The target is Amet_2739, a UPF0102 family protein from Eubacteriales. The site is a largely helical surface bordered by strands and a loop, and the binder is a 125-residue nanobody.

Target sequence: MSKSLGELGERIIGQYLEKKGYRLIETNYRTKLGEIDIIAYKGTIIAFVEVKTRRSQSYGMPCEAVNWQKQQRLHRVASHYIARKGLINYDFRFDVAEVIIGKEKKIHYINNAF

Starting nanobody: EVQLVESGGGLVEAGGSLRLSCVASGLVSDLVVMAWFRQVPGQEREFVSHIAILLGVTYYADSVKGRFTISRDNAKNAMYLQMNELKPDDTAVYYCAAERATDDLDSDFFVYQFWGQGTQVTVSS

Predicted complex (target, then binder):
Amino acid sequence: MSKSLGELGERIIGQYLEKKGYRLIETNYRTKLGEIDIIAYKGTIIAFVEVKTRRSQSYGMPCEAVNWQKQQRLHRVASHYIARKGLINYDFRFDVAEVIIGKEKKIHYINNAF
Amino acid sequence: EVQLVESGGGLVEAGGSLRLSCVASGLVSDLVVMAWFRQVPGQEREFVSHIAILLGVTYYADSVKGRFTISRDNAKNAMYLQMNELKPDDTAVYYCAAERATDDLDSDFFVYQFWGQGTQVTVSS
Repeated sequence: MSKSLGELGERIIGQYLEKKGYRLIETNYRTKLGEIDIIAYKGTIIAFVEVKTRRSQSYGMPCEAVNWQKQQRLHRVASHYIARKGLINYDFRFDVAEVIIGKEKKIHYINNAF
Repeated sequence: EVQLVESGGGLVEAGGSLRLSCVASGLVSDLVVMAWFRQVPGQEREFVSHIAILLGVTYYADSVKGRFTISRDNAKNAMYLQMNELKPDDTAVYYCAAERATDDLDSDFFVYQFWGQGTQVTVSS
């Protein structure tokens, strides 16, 4: 069930990005070092997106920033991806998207979160 | 093969500055991340900073943020660590490390494969 919730959140953010003019390159790019939830591009920008999904119950603030160990791993995973794909002349960005699922969907999207 | 050679270590008074250098040679075109680590005898090696070469982003451990700056000269295949406002707690052997790209996503090759010999930094009070 929690895995299903996360997959829903990633689908929601994927659609959100497409509506903003991004094209999705990868979803769930997994390596032994870690996973990037969404890789998307628009113009010369490639965004590596971390998606955090939770159900609505609004005592909480938006999700916390990606912790430092995960940030290090994501930098490294993205670096290997860029090298493998020969991505040259792009501007790279790490974003965080929070999806709160309740009666209505709420999206908090942060560019350059880390 | 890749060789990493550090330089710039030494003795400095607290509050002073040092600049460490790491020059990479050999088959360097595949390097994707370079990093600085440090180690005090009897303790585990500690991450200090890295630069993701293709991304152009840097990251710093909290203990050095605001005081240390990592940079790279791509033409020289050199990485630098500018260390300002040095404290006795910064005393350690500093190591340069590098990670090579891999095309095997399930591999154990997601490691820093190359390490320099280390350079001693000593900060006196």

All structures and binding changes here come from computation, not from laboratory measurement. Numbering runs sequentially along each chain and follows no antibody scheme.

At the start, the binder's CDR2 loop lies along the target helix from W68 to A83, reaching strand residues F92 and F94. CDR3 covers target R76, H80 and R84 and the stretch from Y29 to L33.

## Mutant 1

Q: What do H50K, L55H, V57I and A101Y do to the starting design?

A: Predicted affinity falls sharply, and no reliable pose emerges. Binder L55 originally fits against target H75, A78, I82, F92 and F94, while binder H50 hydrogen-bonds to target H75. A polar histidine at 55 may suit that mostly oily patch poorly, though the mutations cannot be judged separately.

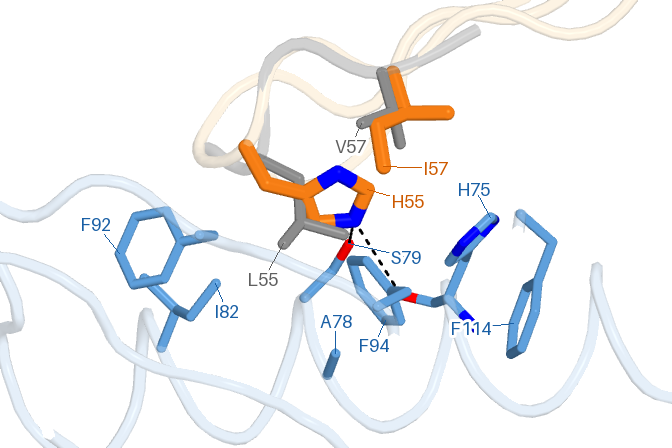
L55H and V57I near target H75, I82 and F94, with old side chains gray, new ones orange and target residues blue. Throughout, dashed lines are the polar contacts of just the one model drawn; a bond that most other predictions lack is treated as absent in the text.

## Mutant 2

Q: How does the starting design respond to V57I, L105I and D106A?

A: It ranks about the same, so the mutations are not kept. Binder position 57 trades target H75 for F94, and position 105 loses target T31 but retains Y29 and R84. Position 106 only grazes target K32, with or without its charge.

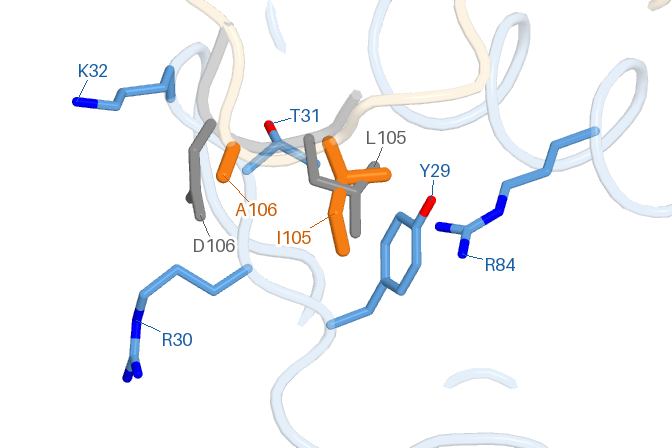
L105I and D106A beside target Y29, T31, K32 and R84.

## Mutant 3

Q: What follows from L105N, D108S and Y112I in CDR3?

A: The mutant ranks lower, with an uncertain pose. Binder D108 and Y112 start with little contact, whereas L105 rests on target Y29, T31 and R84. Polar asparagine may be a poor substitute for that packing.

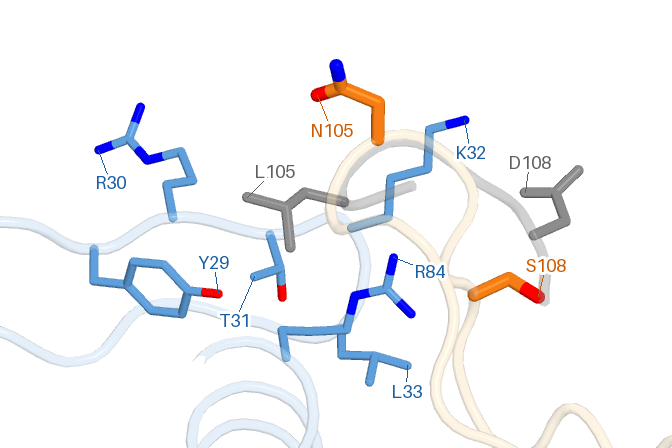
L105N and D108S with target Y29, T31, K32 and R84.

## Mutant 4

Q: Where do R100Q, A101I and S107T leave the design?

A: Predicted affinity is essentially unchanged, and the start remains the best design so far. The larger binder I101 reaches target A83 and R84, and binder T102 gains a backbone hydrogen bond to that arginine. Positions 100 and 107 stay peripheral. The added contacts bring no evident benefit.

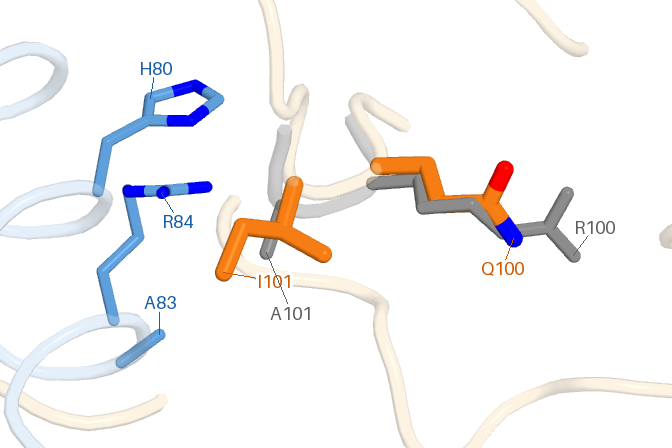
A101I and R100Q next to target H80, A83 and R84.

## Mutant 5

Q: What happens with L55Y, E99H, T102K and D108F?

A: The design ranks far lower and cannot be placed reliably. Binder E99 normally forms a salt bridge with target R76 and a hydrogen bond with H80. Histidine lacks the negative charge for that bridge, and tyrosine may crowd the patch occupied by binder L55.

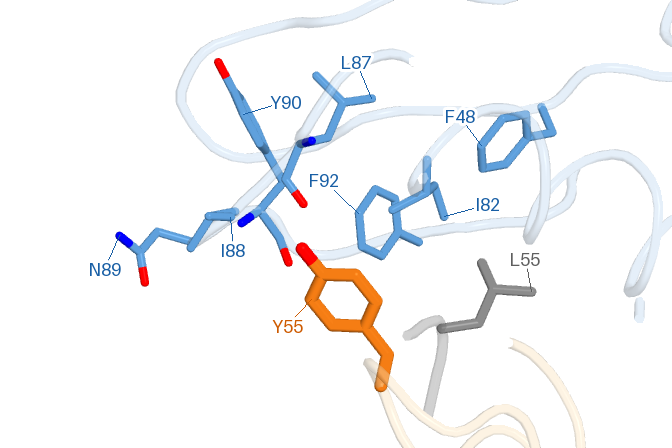
L55Y laid onto the earlier pose, near target F48, I82 and F92.

## Mutant 6

Q: How do L55F, T58Y and A101V fare?

A: Predicted affinity falls, and the pose is unreliable. Binder T58 and A101 start at the margin of the interface. Phenylalanine keeps position 55 hydrophobic, so shape may matter against target I82, F92 and F94, although the bulky tyrosine at 58 could also be responsible.

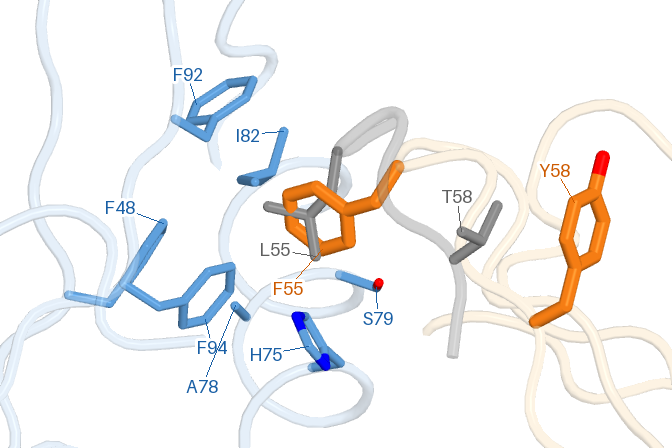
L55F and T58Y with target H75, I82, F92 and F94.

## Mutant 7

Q: What is the effect of L54N, R100S, T102W and Y112I?

A: This mutant ranks far lower, without a trustworthy pose. Asparagine replaces a binder leucine that covers hydrophobic target I82 and A83. Tryptophan adds bulk where binder T102 makes a backbone hydrogen bond to target H80. Either could disturb the fit.

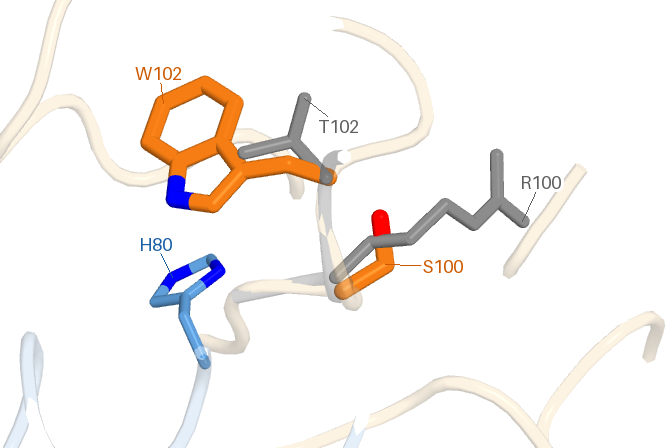
T102W and R100S laid onto the earlier pose, beside target H80.

## Mutant 8

Q: What comes of combining E99S, L105N and Y112W?

A: Predicted affinity falls steeply, leaving the new contacts uncertain. Short, neutral serine cannot reproduce binder E99's salt bridge to target R76. That may explain a larger fall than in mutant 3, which shares L105N, but their other mutations differ too.

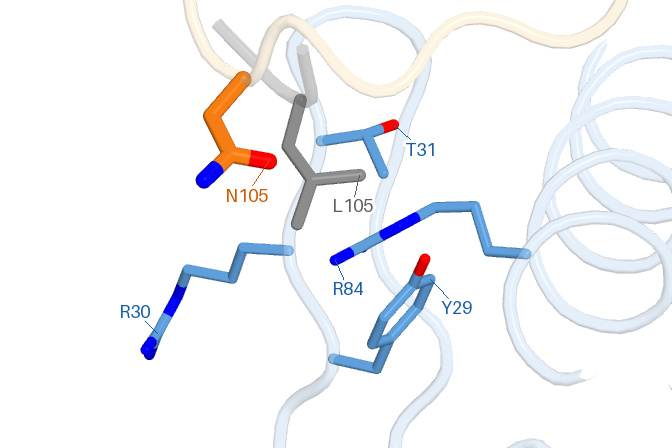
L105N laid onto the earlier pose, near target Y29, T31 and R84.

## Mutant 9

Q: How does the design take A52D, Y59K, R100M and F110S?

A: It ranks lower and has no dependable pose. Two binder rings disappear: Y59, which lies against target W68, Q71, Q72 and H75, and F110, which meets target T31, L33 and H80. Lost packing is a plausible cause, as is the new charge at 52, close to the helix.

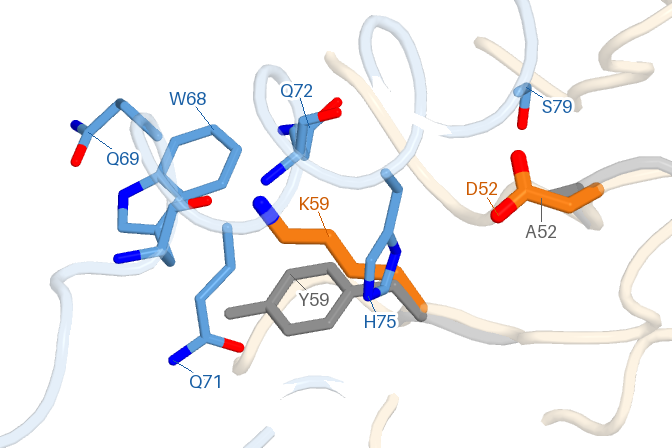
Y59K and A52D laid onto the earlier pose, with target W68, Q72, H75 and S79.

## Mutant 10

Q: What do A52L, L54F and E99K do together?

A: Predicted affinity falls a long way, and the pose is unresolved. Binder positions 52 and 54 both grow beside the helix, while E99K puts a positive charge where glutamate pairs with target R76. Repulsion is a reasonable but unisolated explanation.

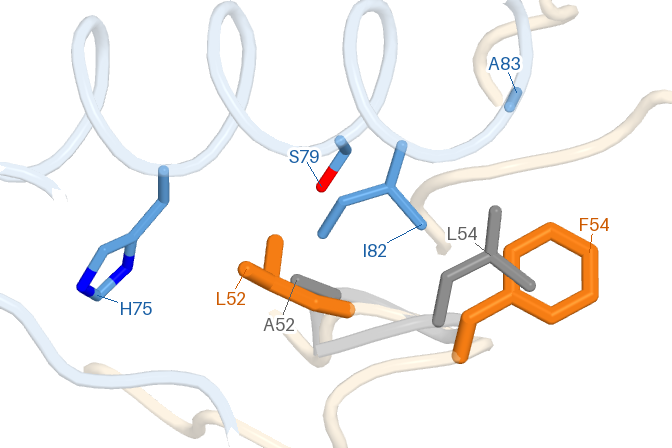
L54F and A52L laid onto the earlier pose, by target H75, S79, I82 and A83.

## Mutant 11

Q: How do D103E, D106A and F109L compare with the start?

A: The mutant ranks higher and becomes the best design so far, carrying all three forward. Binder L109 packs against target K32, whereas the phenylalanine has no consistent contact, and binder L105 gains target H80. Binder E103 and A106 touch only lightly. CDR3 may be settling more closely onto the target.

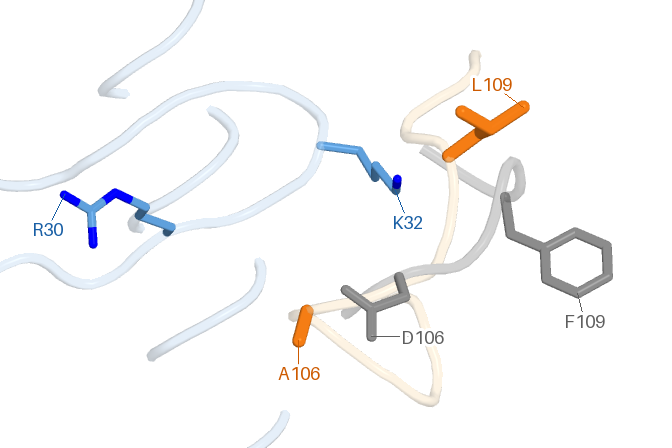
D106A and F109L near target R30 and K32, with the old binder laid onto the new pose.

## Mutant 12

Q: What happens when V33L, L105I and F110L are added to mutant 11?

A: Predicted affinity falls. Binder position 33 still meets target R76, but position 105 gives up target Y29, H80 and Y81, keeping only R84. Position 110 disengages, and hydrogen bonds to target H75 and H80 disappear. A looser hold around target H80 may contribute.

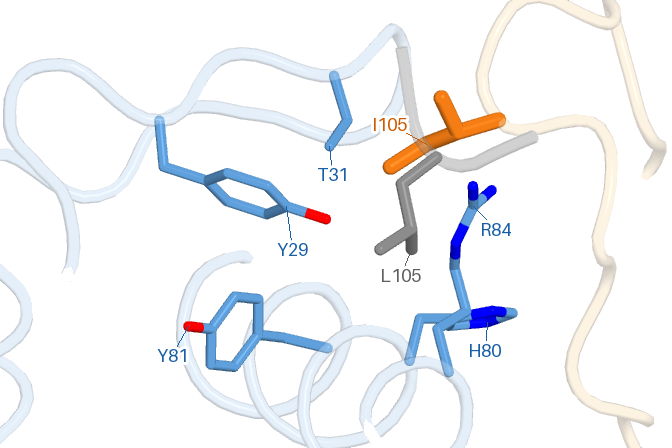
L105I among target Y29, H80, Y81 and R84.

## Mutant 13

Q: What do L54I, A106D, F110P and V111P make of mutant 11?

A: The ranking holds roughly steady, and mutant 11 stays. Binder I54 preserves the packing on target I82 and A83. Proline at 110 loses the contacts with target T31, L33 and H80 and the backbone hydrogen bond to R76, suggesting that binder F110 is dispensable.

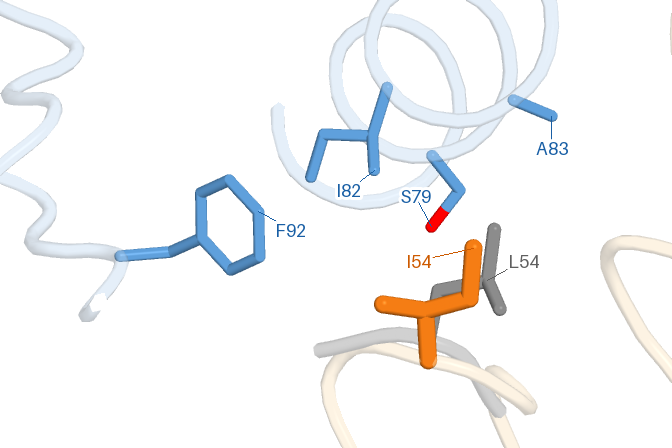
L54I beside target S79, I82, A83 and F92.

## Mutant 14

Q: Where do V33A, F110Y and Y112L take mutant 11?

A: Predicted affinity rises greatly, and all three join the best design so far. The smaller binder A33 and L112 ease away from target R76, while binder Y110 only brushes target W68, Q69 and Q72. Elsewhere, binder E103 gains a salt bridge to target R84, and binder Y59 replaces H50 in hydrogen-bonding to target H75. The mutated residues themselves lose contact, so the benefit may come indirectly, from a rearranged interface.

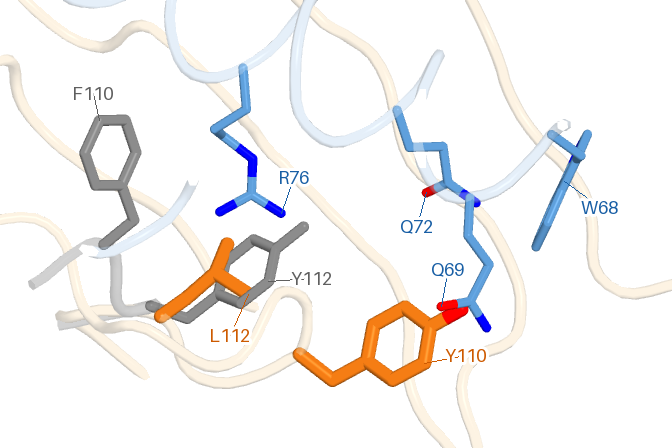
F110Y and Y112L near target W68, Q72 and R76, with the old binder laid onto the new pose.

## Mutant 15

Q: How does mutant 14 respond to A52L, V57I, R100K and A101P?

A: It ranks higher, and all four are kept. Binder L52 packs against target H75 and R76, where alanine merely grazes S79. Binder P101 settles on target A83 and may stiffen CDR3, while contacts at 57 and 100 are unchanged. Leucine plausibly fills spare room. A52L also appears in mutant 10, so the fall there probably reflects its companions or the different background.

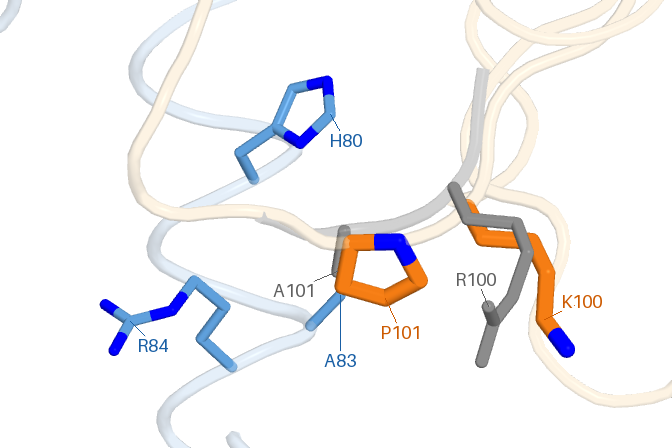
A101P and R100K with target H80, A83 and R84.

## Mutant 16

Q: What do L52V, Y59L, E99P and L112Y do to mutant 15?

A: Predicted affinity falls heavily, with no credible pose. Leucine cannot supply binder Y59's side-chain hydrogen bonds to target H75 and the Q71 backbone, and proline removes the charge facing target R76. Losing both polar anchors may be the main cost.

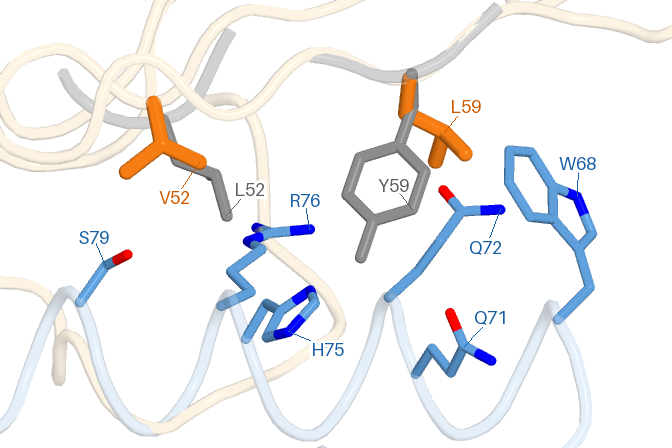
Y59L and L52V laid onto the earlier pose, near target W68, Q71, H75 and R76.

## Mutant 17

Q: How does mutant 15 fare with L52G, Y59V, A106P and L109D?

A: It ranks far lower, and its placement is uncertain. Binder positions 52 and 59 lose side-chain surface that covers target H75. Aspartate replaces binder L109, which by now rests on target L33, Q72 and R73. The combined loss of packing probably matters.

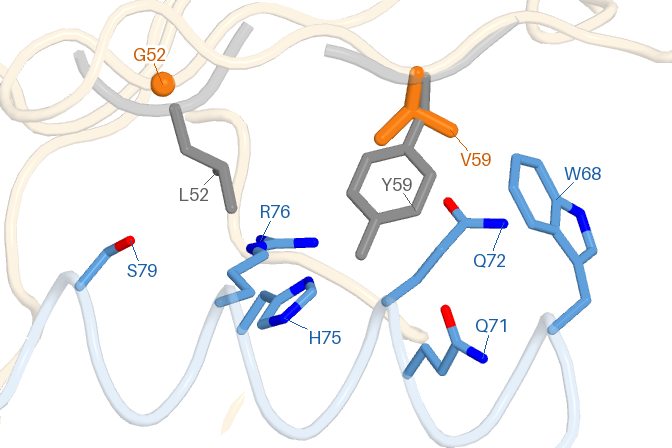
Y59V and L52G laid onto the earlier pose, beside target W68, Q72, H75 and R76.

## Mutant 18

Q: What results from L52F, I57L, L109N and Y110R in mutant 15?

A: Predicted affinity falls sharply. Binder F52 and L57 still reach target H75, but binder N109 keeps only the backbone hydrogen bond to target R76. Binder S107 also loses target K32 and R73. Weaker CDR3 packing, or an added arginine near target R76, could explain the result.

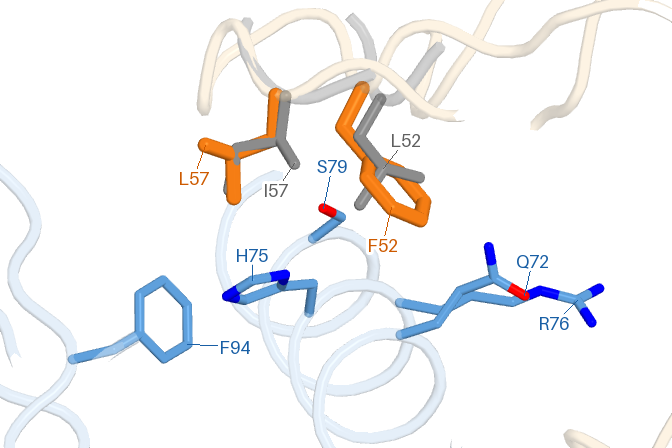
L52F and I57L with target H75, R76, S79 and F94.

## The final design

Mutant 15 is the best overall and ranks far higher than the start, with a confidently predicted interface. It carries V33A, A52L, V57I, R100K, A101P, D103E, D106A, F109L, F110Y and Y112L.

Final sequence: EVQLVESGGGLVEAGGSLRLSCVASGLVSDLVAMAWFRQVPGQEREFVSHILILLGITYYADSVKGRFTISRDNAKNAMYLQMNELKPDDTAVYYCAAEKPTEDLASDLYVLQFWGQGTQVTVSS

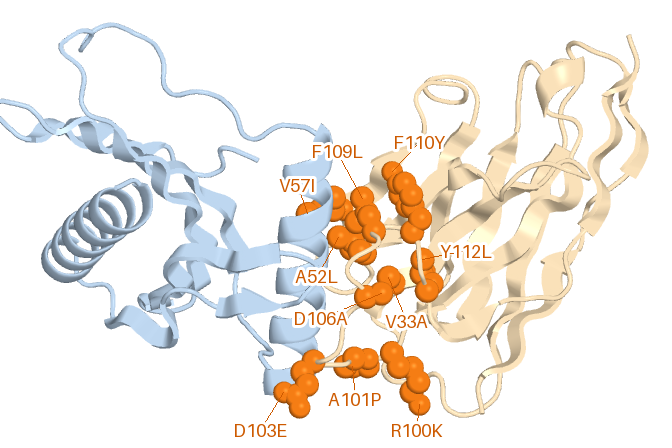
The whole final complex, with the target pale blue, the binder pale orange and side chains that differ from the start as orange spheres.

## What this target wants

The predictions favor aliphatic side chains in CDR2. Binder L52, L54, L55 and I57 together cover the target helix from H75 to A83 and the neighboring F92 and F94. Beside them, binder Y59 supplies both a ring and hydrogen bonds.

In CDR3, they favor acidic residues facing the target's positive charges: binder E99, E103 and D104 pair with target R76, R84 and K32, respectively. Binder L105 and L109 pack between target L33 and the helix, supported by backbone hydrogen bonds along the loop. Large side chains at binder 33 and 112 appear unnecessary, as does close packing at 110.

The predictions argue against replacing binder L55, Y59 or E99, and against polar residues at 54, 105 or 109. Every mutant with such a change ranks lower, although each carries other mutations too, so these preferences remain inferences.